The target is a MIP18 family-like domain-containing protein: MISKKDVLGELSLVIDPELNINIVDLGLIYDILIDQKKKSVEIVMTLTSPGCPLAIVFDEWVPNAAKKAAGVGEARVNLVWEPVWNPDKISENGKEELGILQ

The starting binder is a nanobody: QVQLVESGGGLVQAGASLRLSCAASGSLFSSNILRMGWYRQAPGKQRELVAAINVRRDRTNYADSVKGRFTISRDRAKNMVYLQMNSLKPEDTAVYYCNFVWLRGGQLFVSWGQGTQVTVSS

Co-folded model of the target and the binder:
């Protein structure tokens, strides 16, 4: 069976090449939708700003990382703009890396 | 608009030193800047982080390949960042880019320079 935890673990290895922080710590992953029969996942995610050129890069890198999780046969990105991303979505580790303090 | 300009690149022999500088132009207030960094891209390779400095506490971090040889620093007054590169190796040959990460109006922005070539001959 595909696990959200395993998929999320693989996604945490995908690094934003501009910020050098993984996409999970940046708060870019909104949801992981699993179809156990088809052995497929859909990664519901966003970017830190609209029009970011990394959309194309992540459309390749994110499915490839998700497919490394046990049981995943197919993966795709669903890029969404609601809710709007903001810095509060960044993990404590990500905020430390960026110098943002609460 | 914010523009970054790198300088200080060049051709040197292995073992030499270089100092890179990066200046921000335009109306970028120092209080908006979170992190300044240096990245490099060698031919046929992905751009990689070399060194970064978090502005609030001047906390630095370095790629393992440059620890002990490179030092990042900044001028607090002028929105400038520097990279002192000592004991240069042919493997350090790359285009070096500075970048600034800054926050305004709840949005995160990244600004890049155009790059400066560093070539280290054996």
């Amino acid at each position: 069976m595909i696990s959200k935890k395993d998929v999320l673990g693989e996604l945490s290895l995908v690094i934003d090449p501009e910020l050098n922080i993984n996409i999970v710590d940046l708060g870019l992953i909104y949801d992981i939708l699993i179809d156990q029969k088809k052995k497929s996942v859909e990664i519901v995610m966003t970017l830190t700003s609209p029009g970011c050129p990394l959309a194309i890069v992540f459309d390749e890198w994110v499915p490839n990382a998700a497919k490394k999780a046990a049981g995943v046969g197919e993966a795709r990105v669903n890029l969404v703009w609601e809710p709007v991303w903001n810095p509060d979505k960044i993990s404590e580790n990500g905020k430390e890396e960026l110098g943002i303090l609460q | 608009q914010v523009q970054l300009v790198e300088s200080g690149g060049g051709l040197v022999q292995a073992g030499a030193s270089l100092r890179l500088s990066c200046a921000a132009s335009g109306s970028l207030f120092s209080s908006n800047i979170l992190r300044m960094g240096w990245y490099r891209q060698a031919p046929g390779k992905q751009r990689e982080l070399v060194a970064a400095i978090n502005v609030r506490r001047d906390r630095t971090n370095y790629a393992d390949s440059v620890k002990g040889r490179f030092t990042i620093s900044r001028d607090r007054a002028k929105n400038m960042v520097y990279l002192q590169m000592n004991s240069l190796k042919p493997e350090d040959t790359a285009v070096y880019y500075c970048n600034f990460v800054w926050l305004r109006g709840g949005q995160l922005f990244v600004s890049w320079g155009q790059g400066t070539q560093v070539t280290v001959s054996s």

The site on the target is mostly loops, at Pro17–Ile21, Thr48–Pro50, Val84–Asn86 and Gly99–Gln102, with helical residues including Glu96–Leu98. Numbering is sequential along each chain, without an antibody scheme. Nothing here is measured in a lab: structures and outcomes are all computed. Each round mutates the nanobody and compares it with the parent sequence, the best design so far.

Round 1 is R35K/R59H. Arg35 in CDR1 lies against target Leu19 and hydrogen-bonds to its backbone, while Arg59 in CDR2 forms a salt bridge with target Glu96. How does this pair rate?

Prediction: Harmful, most likely, with no reliable pose. Lysine keeps the charge but offers fewer hydrogen bonds, and mostly neutral histidine may lose the salt bridge.

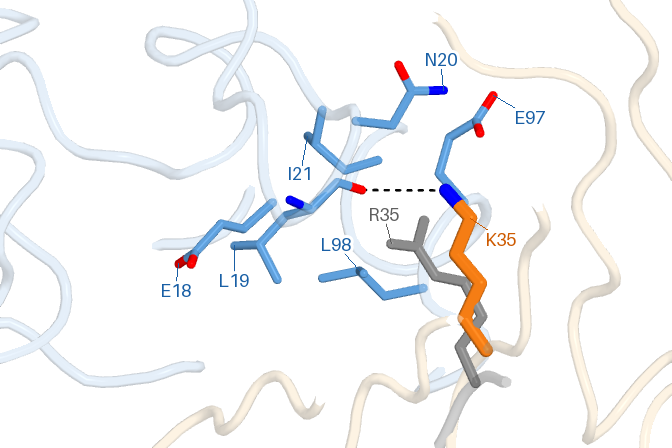
R35K near target Leu19 and Glu97, with the old side chain gray, the new one orange and target residues blue. The close-ups each come from a single predicted structure, whose polar contacts are dashed; only those that persist from model to model count as bonds in the text.

Round 2 pairs R35I with R57S in CDR2, where Arg57 only grazes target Leu101. What should happen to binding?

Prediction: Probably much diminished. The model cannot place the binder with confidence, perhaps because isoleucine's side chain cannot replace Arg35's hydrogen bond.

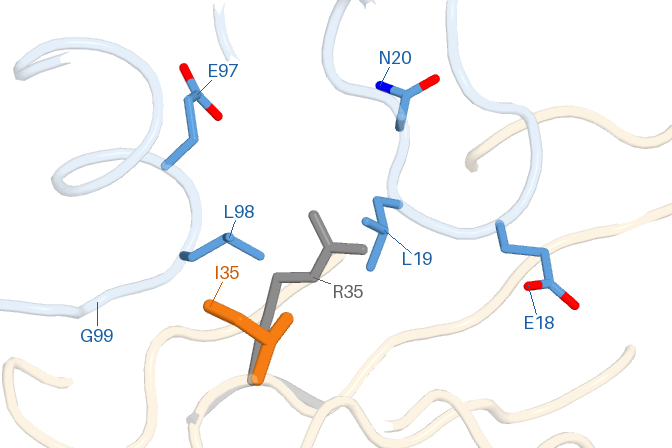
R35I overlaid on the parent's pose, near target Leu19 and Glu97.

Round 3 makes V101A/L108N in CDR3. Both original residues rest on target Leu19, and Leu108 also meets target Trp85. Upgrade or downgrade?

Prediction: A large downgrade, with no dependable pose. A smaller side chain and a polar one probably leave this hydrophobic patch poorly covered.

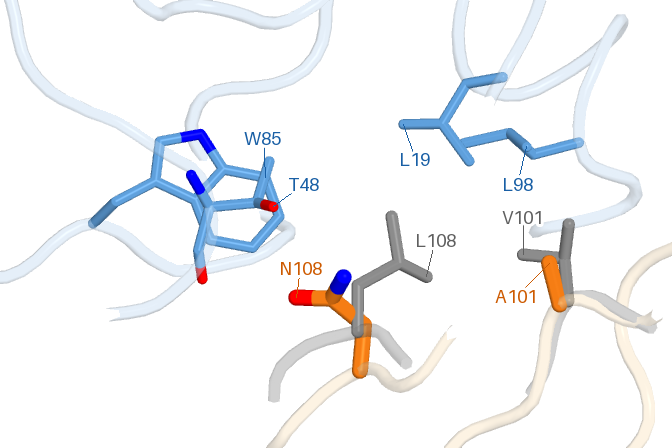
V101A/L108N overlaid on the parent's pose, near target Leu19 and Trp85.

Round 4 is L34V/N54W. Leu34 in CDR1 touches target Ile100. Asn54 in CDR2 hydrogen-bonds to the backbone of target Glu96 and Glu97 and sits against Gly99. Is this a better binder than the parent?

Prediction: No, a far poorer one, with an uncertain pose. Tryptophan may be too bulky so close to the target's backbone.

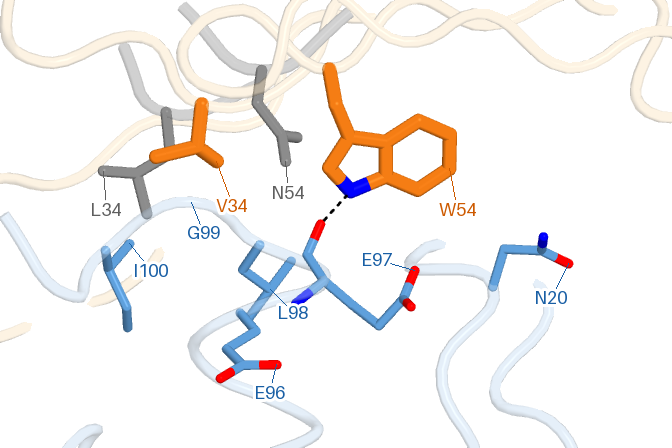
L34V/N54W near target Glu96, Glu97, Gly99 and Ile100.

Round 5, R35N/V101Y, changes two residues that touch target Leu19. Is it worth synthesizing for tighter binding?

Prediction: No, it probably binds much worse. No convincing pose emerges. Asparagine may lack arginine's reach, and tyrosine may crowd valine's space.

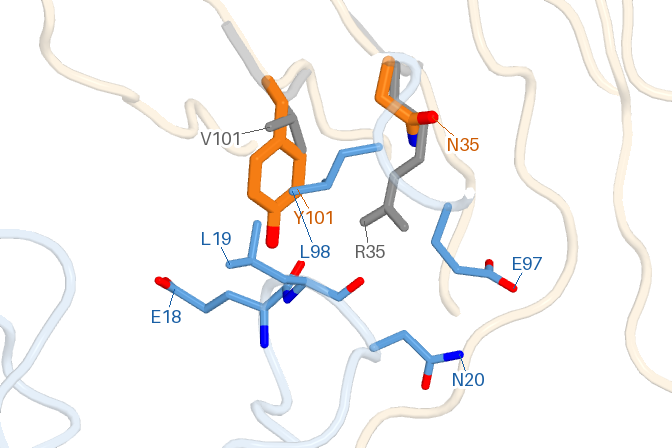
R35N/V101Y overlaid on the parent's pose, near target Leu19 and Leu98.

Round 6 is N54D/Q107M. Asn54 bonds to the target's backbone, and Gln107 in CDR3 just brushes target Pro50. Better binder or worse?

Prediction: Much worse, with no settled pose. Aspartate cannot donate hydrogen bonds as asparagine does, and its charge may repel target Glu96 and Glu97.

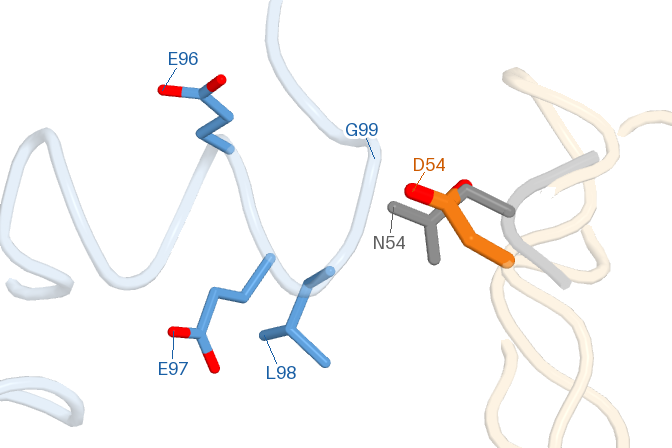
N54D near target Glu96 and Glu97.

Round 7 makes N99Y/V101M. Asn99 in CDR3 hydrogen-bonds to the backbone of target Glu18, and Val101 leans on target Leu19. How does this change rate?

Prediction: Very harmful, most likely. The pose becomes unreliable, possibly because the larger side chains cannot fit against this loop.

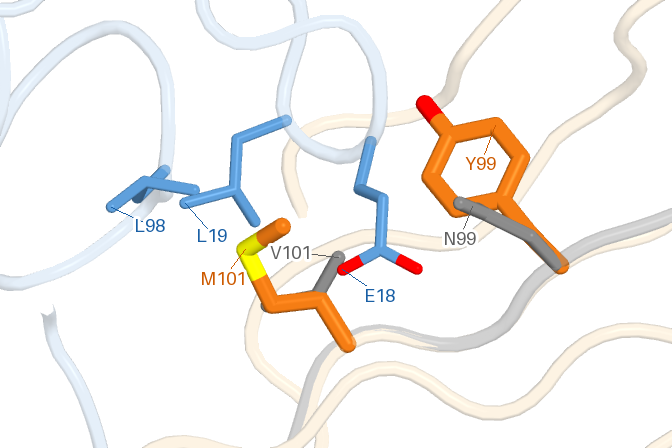
N99Y/V101M overlaid on the parent's pose, near target Glu18 and Leu19.

Round 8, R35W/R59H, again replaces the arginines facing target Leu19 and Glu96. What outcome should we expect?

Prediction: Probably much weaker binding, with no trustworthy pose. Round 1 shares R59H and loses less, suggesting that lysine stands in for Arg35 better than tryptophan does.

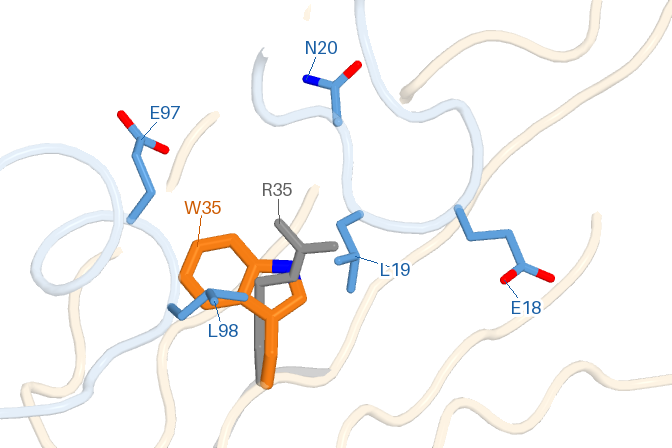
R35W overlaid on the parent's pose, near target Leu19 and Glu97.

Round 9 is N54H/V101G, changing the contacts with target Glu96, Glu97 and Gly99, and with Leu19. Is it a step up or down?

Prediction: A long step down, and the placement is uncertain. Histidine's ring may misalign the hydrogen bonds, while glycine removes packing and could loosen CDR3.

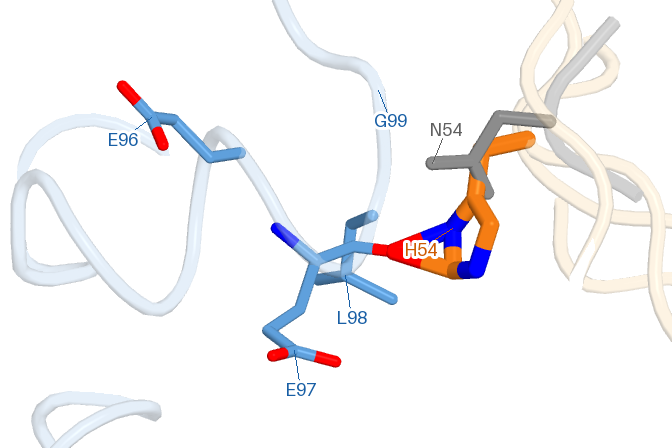
N54H near target Glu96, Glu97 and Gly99.

Round 10 makes L34V/N54Q, at the positions facing target Ile100 and the Glu96–Glu97 backbone. Does it beat the parent?

Prediction: Yes, it is the better binder, and it becomes the parent sequence. Val34 and Gln54 keep the old contacts and both reach target Leu98, while Arg57 gains a hydrogen bond to the backbone of target Leu101. Round 4 also carries L34V, so glutamine suits position 54 far better than tryptophan, probably because it offers an amide on a slim, flexible arm. The gain over the start could come from either mutation.

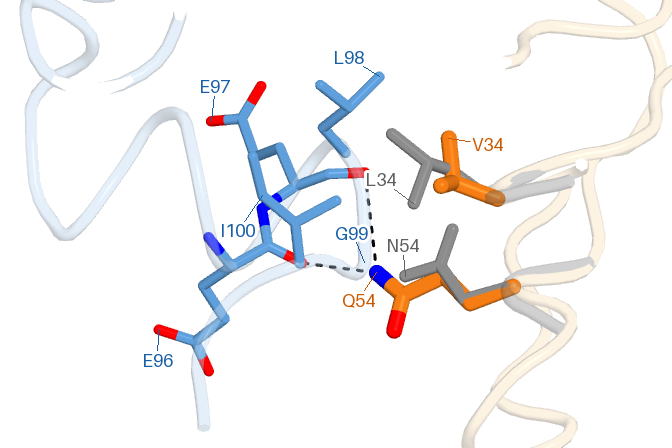
L34V/N54Q near target Glu96, Glu97, Leu98 and Ile100.

Round 11 is Q54I/N99H. Gln54 bonds to the backbone of target Glu96 and Glu97, and Asn99 to that of Glu18. Is this one worth making?

Prediction: No, it probably binds much worse. His99 keeps its hydrogen bond, but Ile54 touches only target Gly99, and Val34 loses target Leu98. Arg57 gains a salt bridge to target Glu96, which apparently cannot make up for the lost contacts.

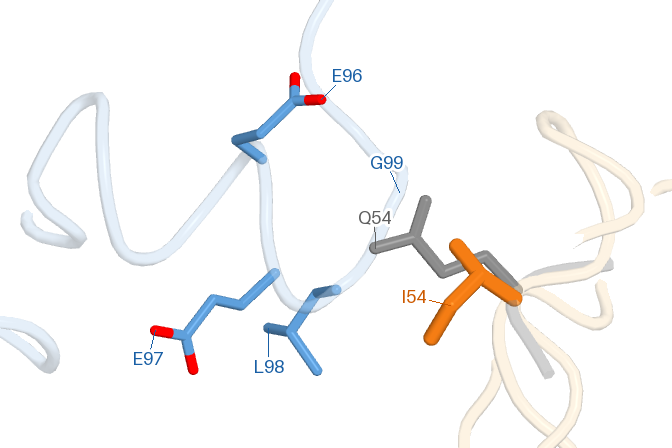
Q54I near target Glu96, Glu97 and Gly99.

Round 12 pairs Q54L, at the same backbone contact, with V110N in CDR3, where valine rests on target Glu18 and Leu19. Does the binder get better or worse?

Prediction: Far worse, with no credible pose. Leucine cannot make glutamine's hydrogen bonds, and asparagine probably covers target Leu19 less well than valine.

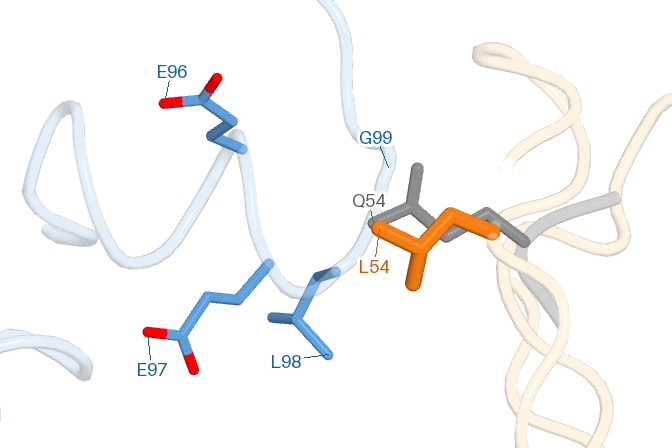
Q54L near target Glu96, Glu97 and Leu98.

Round 13 is W102Y alone. Trp102 in CDR3 has no consistent contact with the target. How does it rate?

Prediction: Neutral, most likely, so the parent stays. Tyr102 makes no lasting contact either, which may explain the tolerance. Elsewhere, Leu108 picks up target Leu98 and Arg57 loses its bond to target Leu101.

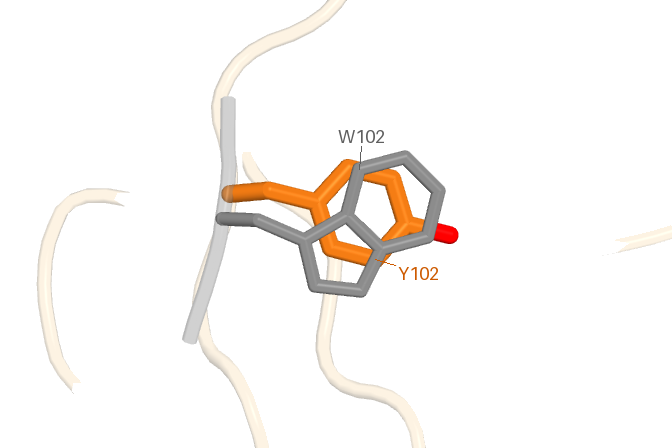
W102Y, with no target residue close enough to draw.

Round 14 makes only R35Y, replacing the arginine that lies along target Leu19 and bonds to its backbone. What is the expected effect?

Prediction: Probably much diminished binding, without a reliable pose. This time the loss belongs to position 35 alone. With the lysine, isoleucine, asparagine and tryptophan variants, it suggests a need for arginine's combination of reach, charge and hydrogen-bond donors.

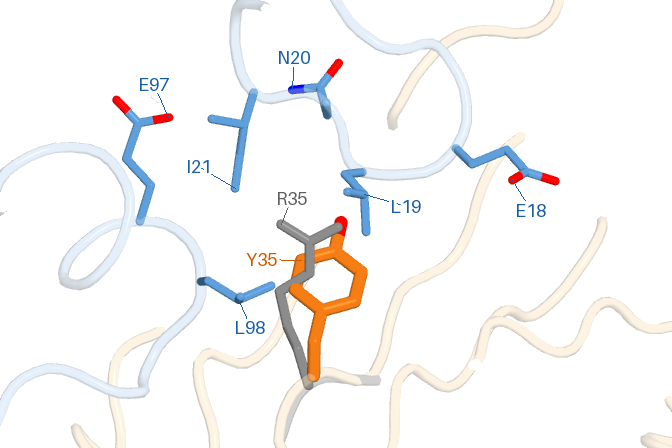
R35Y overlaid on the parent's pose, near target Leu19 and Glu97.

Round 15 is V101P/F109Y in CDR3. In the current parent, Val101 touches target Leu19 and Leu98, while Phe109 makes no stable contact. Upgrade or downgrade?

Prediction: An upgrade, and the new parent. Pro101 keeps both leucine contacts, and Tyr109 skims target Ser49. Leu108 adds target Thr48 and Leu98. Arg35 gives up its packing on target Leu19 but bonds to the Glu97 backbone, as Gln54 lets go of target Glu97 and Leu98. Proline is close to valine in size and may stiffen the loop usefully, though the two mutations' effects cannot be separated.

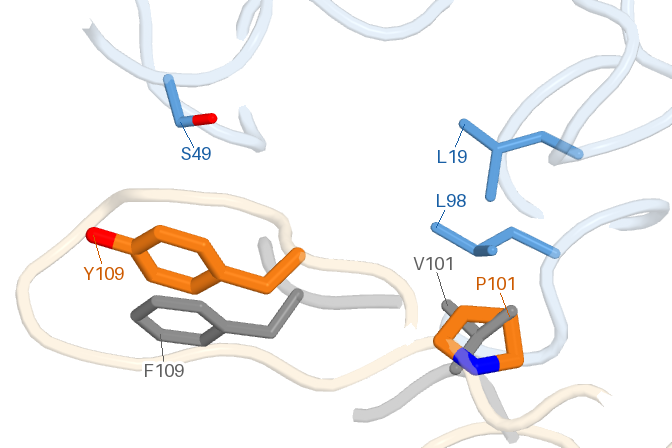
V101P/F109Y near target Leu19, Ser49 and Leu98.

Round 16 is Q107L alone. Gln107 now sits against target Ser49. Is the variant better than its parent?

Prediction: Yes, and it is carried forward. Leu107 covers target Ser49 and Pro50, and the backbone of neighboring Leu108 gains a hydrogen bond to that serine. A nonpolar side chain probably suits the proline ring and seats CDR3 more closely. Methionine here in round 6 came with N54D, so that result says little about this position.

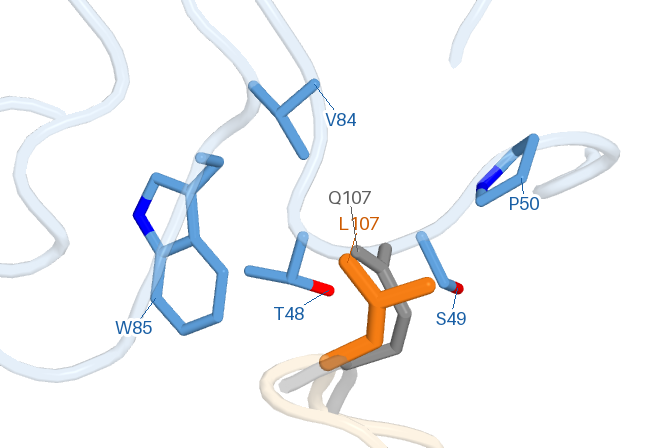
Q107L near target Ser49 and Pro50.

Round 17 makes L108F/Y109F. Leu108 nestles among target Leu19, Thr48, Trp85 and Leu98, with its backbone hydrogen-bonded to Thr48 and Ser49. Tyr109 rests on target Ser49. Is it worth synthesizing?

Prediction: No, it probably binds much worse. Phe108 keeps the hydrophobic partners but loses target Thr48 and the backbone bonds, and Phe109 leaves target Ser49. Val34 and Pro101 lose target Leu98, while Arg35 and Gln54 return to their earlier contacts. The larger ring at 108 may push the loop away, although losing the hydroxyl at 109 could also matter.

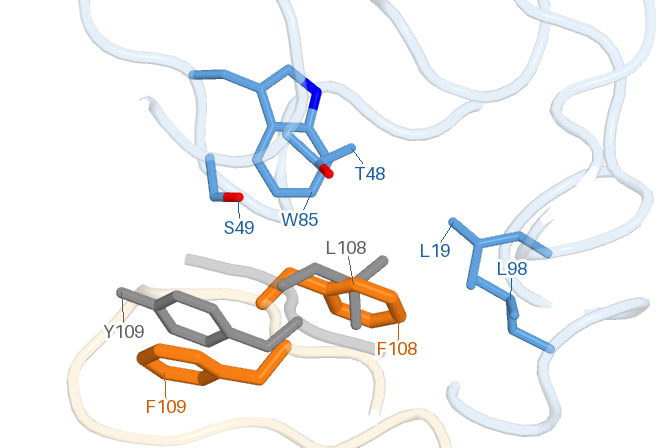
L108F/Y109F near target Leu19, Thr48, Ser49 and Trp85.

The best design overall comes from round 16 and carries L34V/N54Q/V101P/Q107L/F109Y. It is predicted to bind far better than the start, with a confidently modelled interface.

Its sequence is: QVQLVESGGGLVQAGASLRLSCAASGSLFSSNIVRMGWYRQAPGKQRELVAAIQVRRDRTNYADSVKGRFTISRDRAKNMVYLQMNSLKPEDTAVYYCNFPWLRGGLLYVSWGQGTQVTVSS

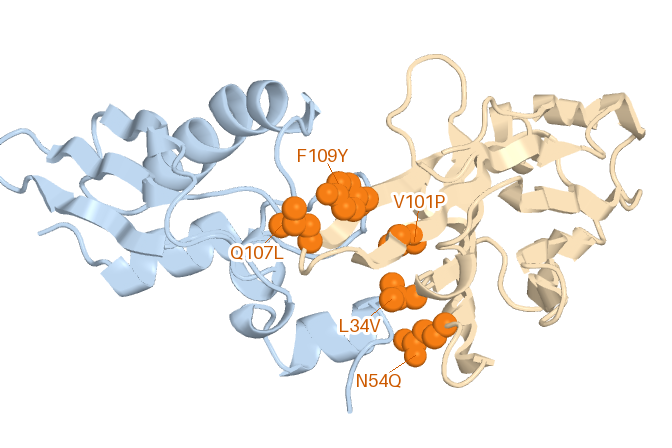
The final complex, with the target pale blue, the binder pale orange and side chains that differ from the start shown as orange spheres.

For this target, the predictions favor a binder that hydrogen-bonds to exposed backbone and covers the neighboring hydrophobic patch. Keep Arg35 for the backbone of target Leu19 and Glu97, and an amide at 54, glutamine in the best design, for that of Glu96. Asn99 and framework Tyr39 and Trp112 hold target Glu18, while Arg57 and Arg59 pair with target Glu96.

Around target Leu19, Trp85, Leu98 and Ile100, the favored side chains are nonpolar and modest in size: Val34, Pro101, Leu108 and Val110. Leu107 and Tyr109 extend the interface onto the target's Ser49–Pro50 loop, and position 102 tolerates either tryptophan or tyrosine.

The predictions argue most directly against replacing Arg35. With less certainty, since these mutations come in pairs, they also disfavor acidic, ring-shaped or aliphatic side chains at 54, rings at 99, very small or large residues at 101, asparagine at 108 or 110, and phenylalanine at 108.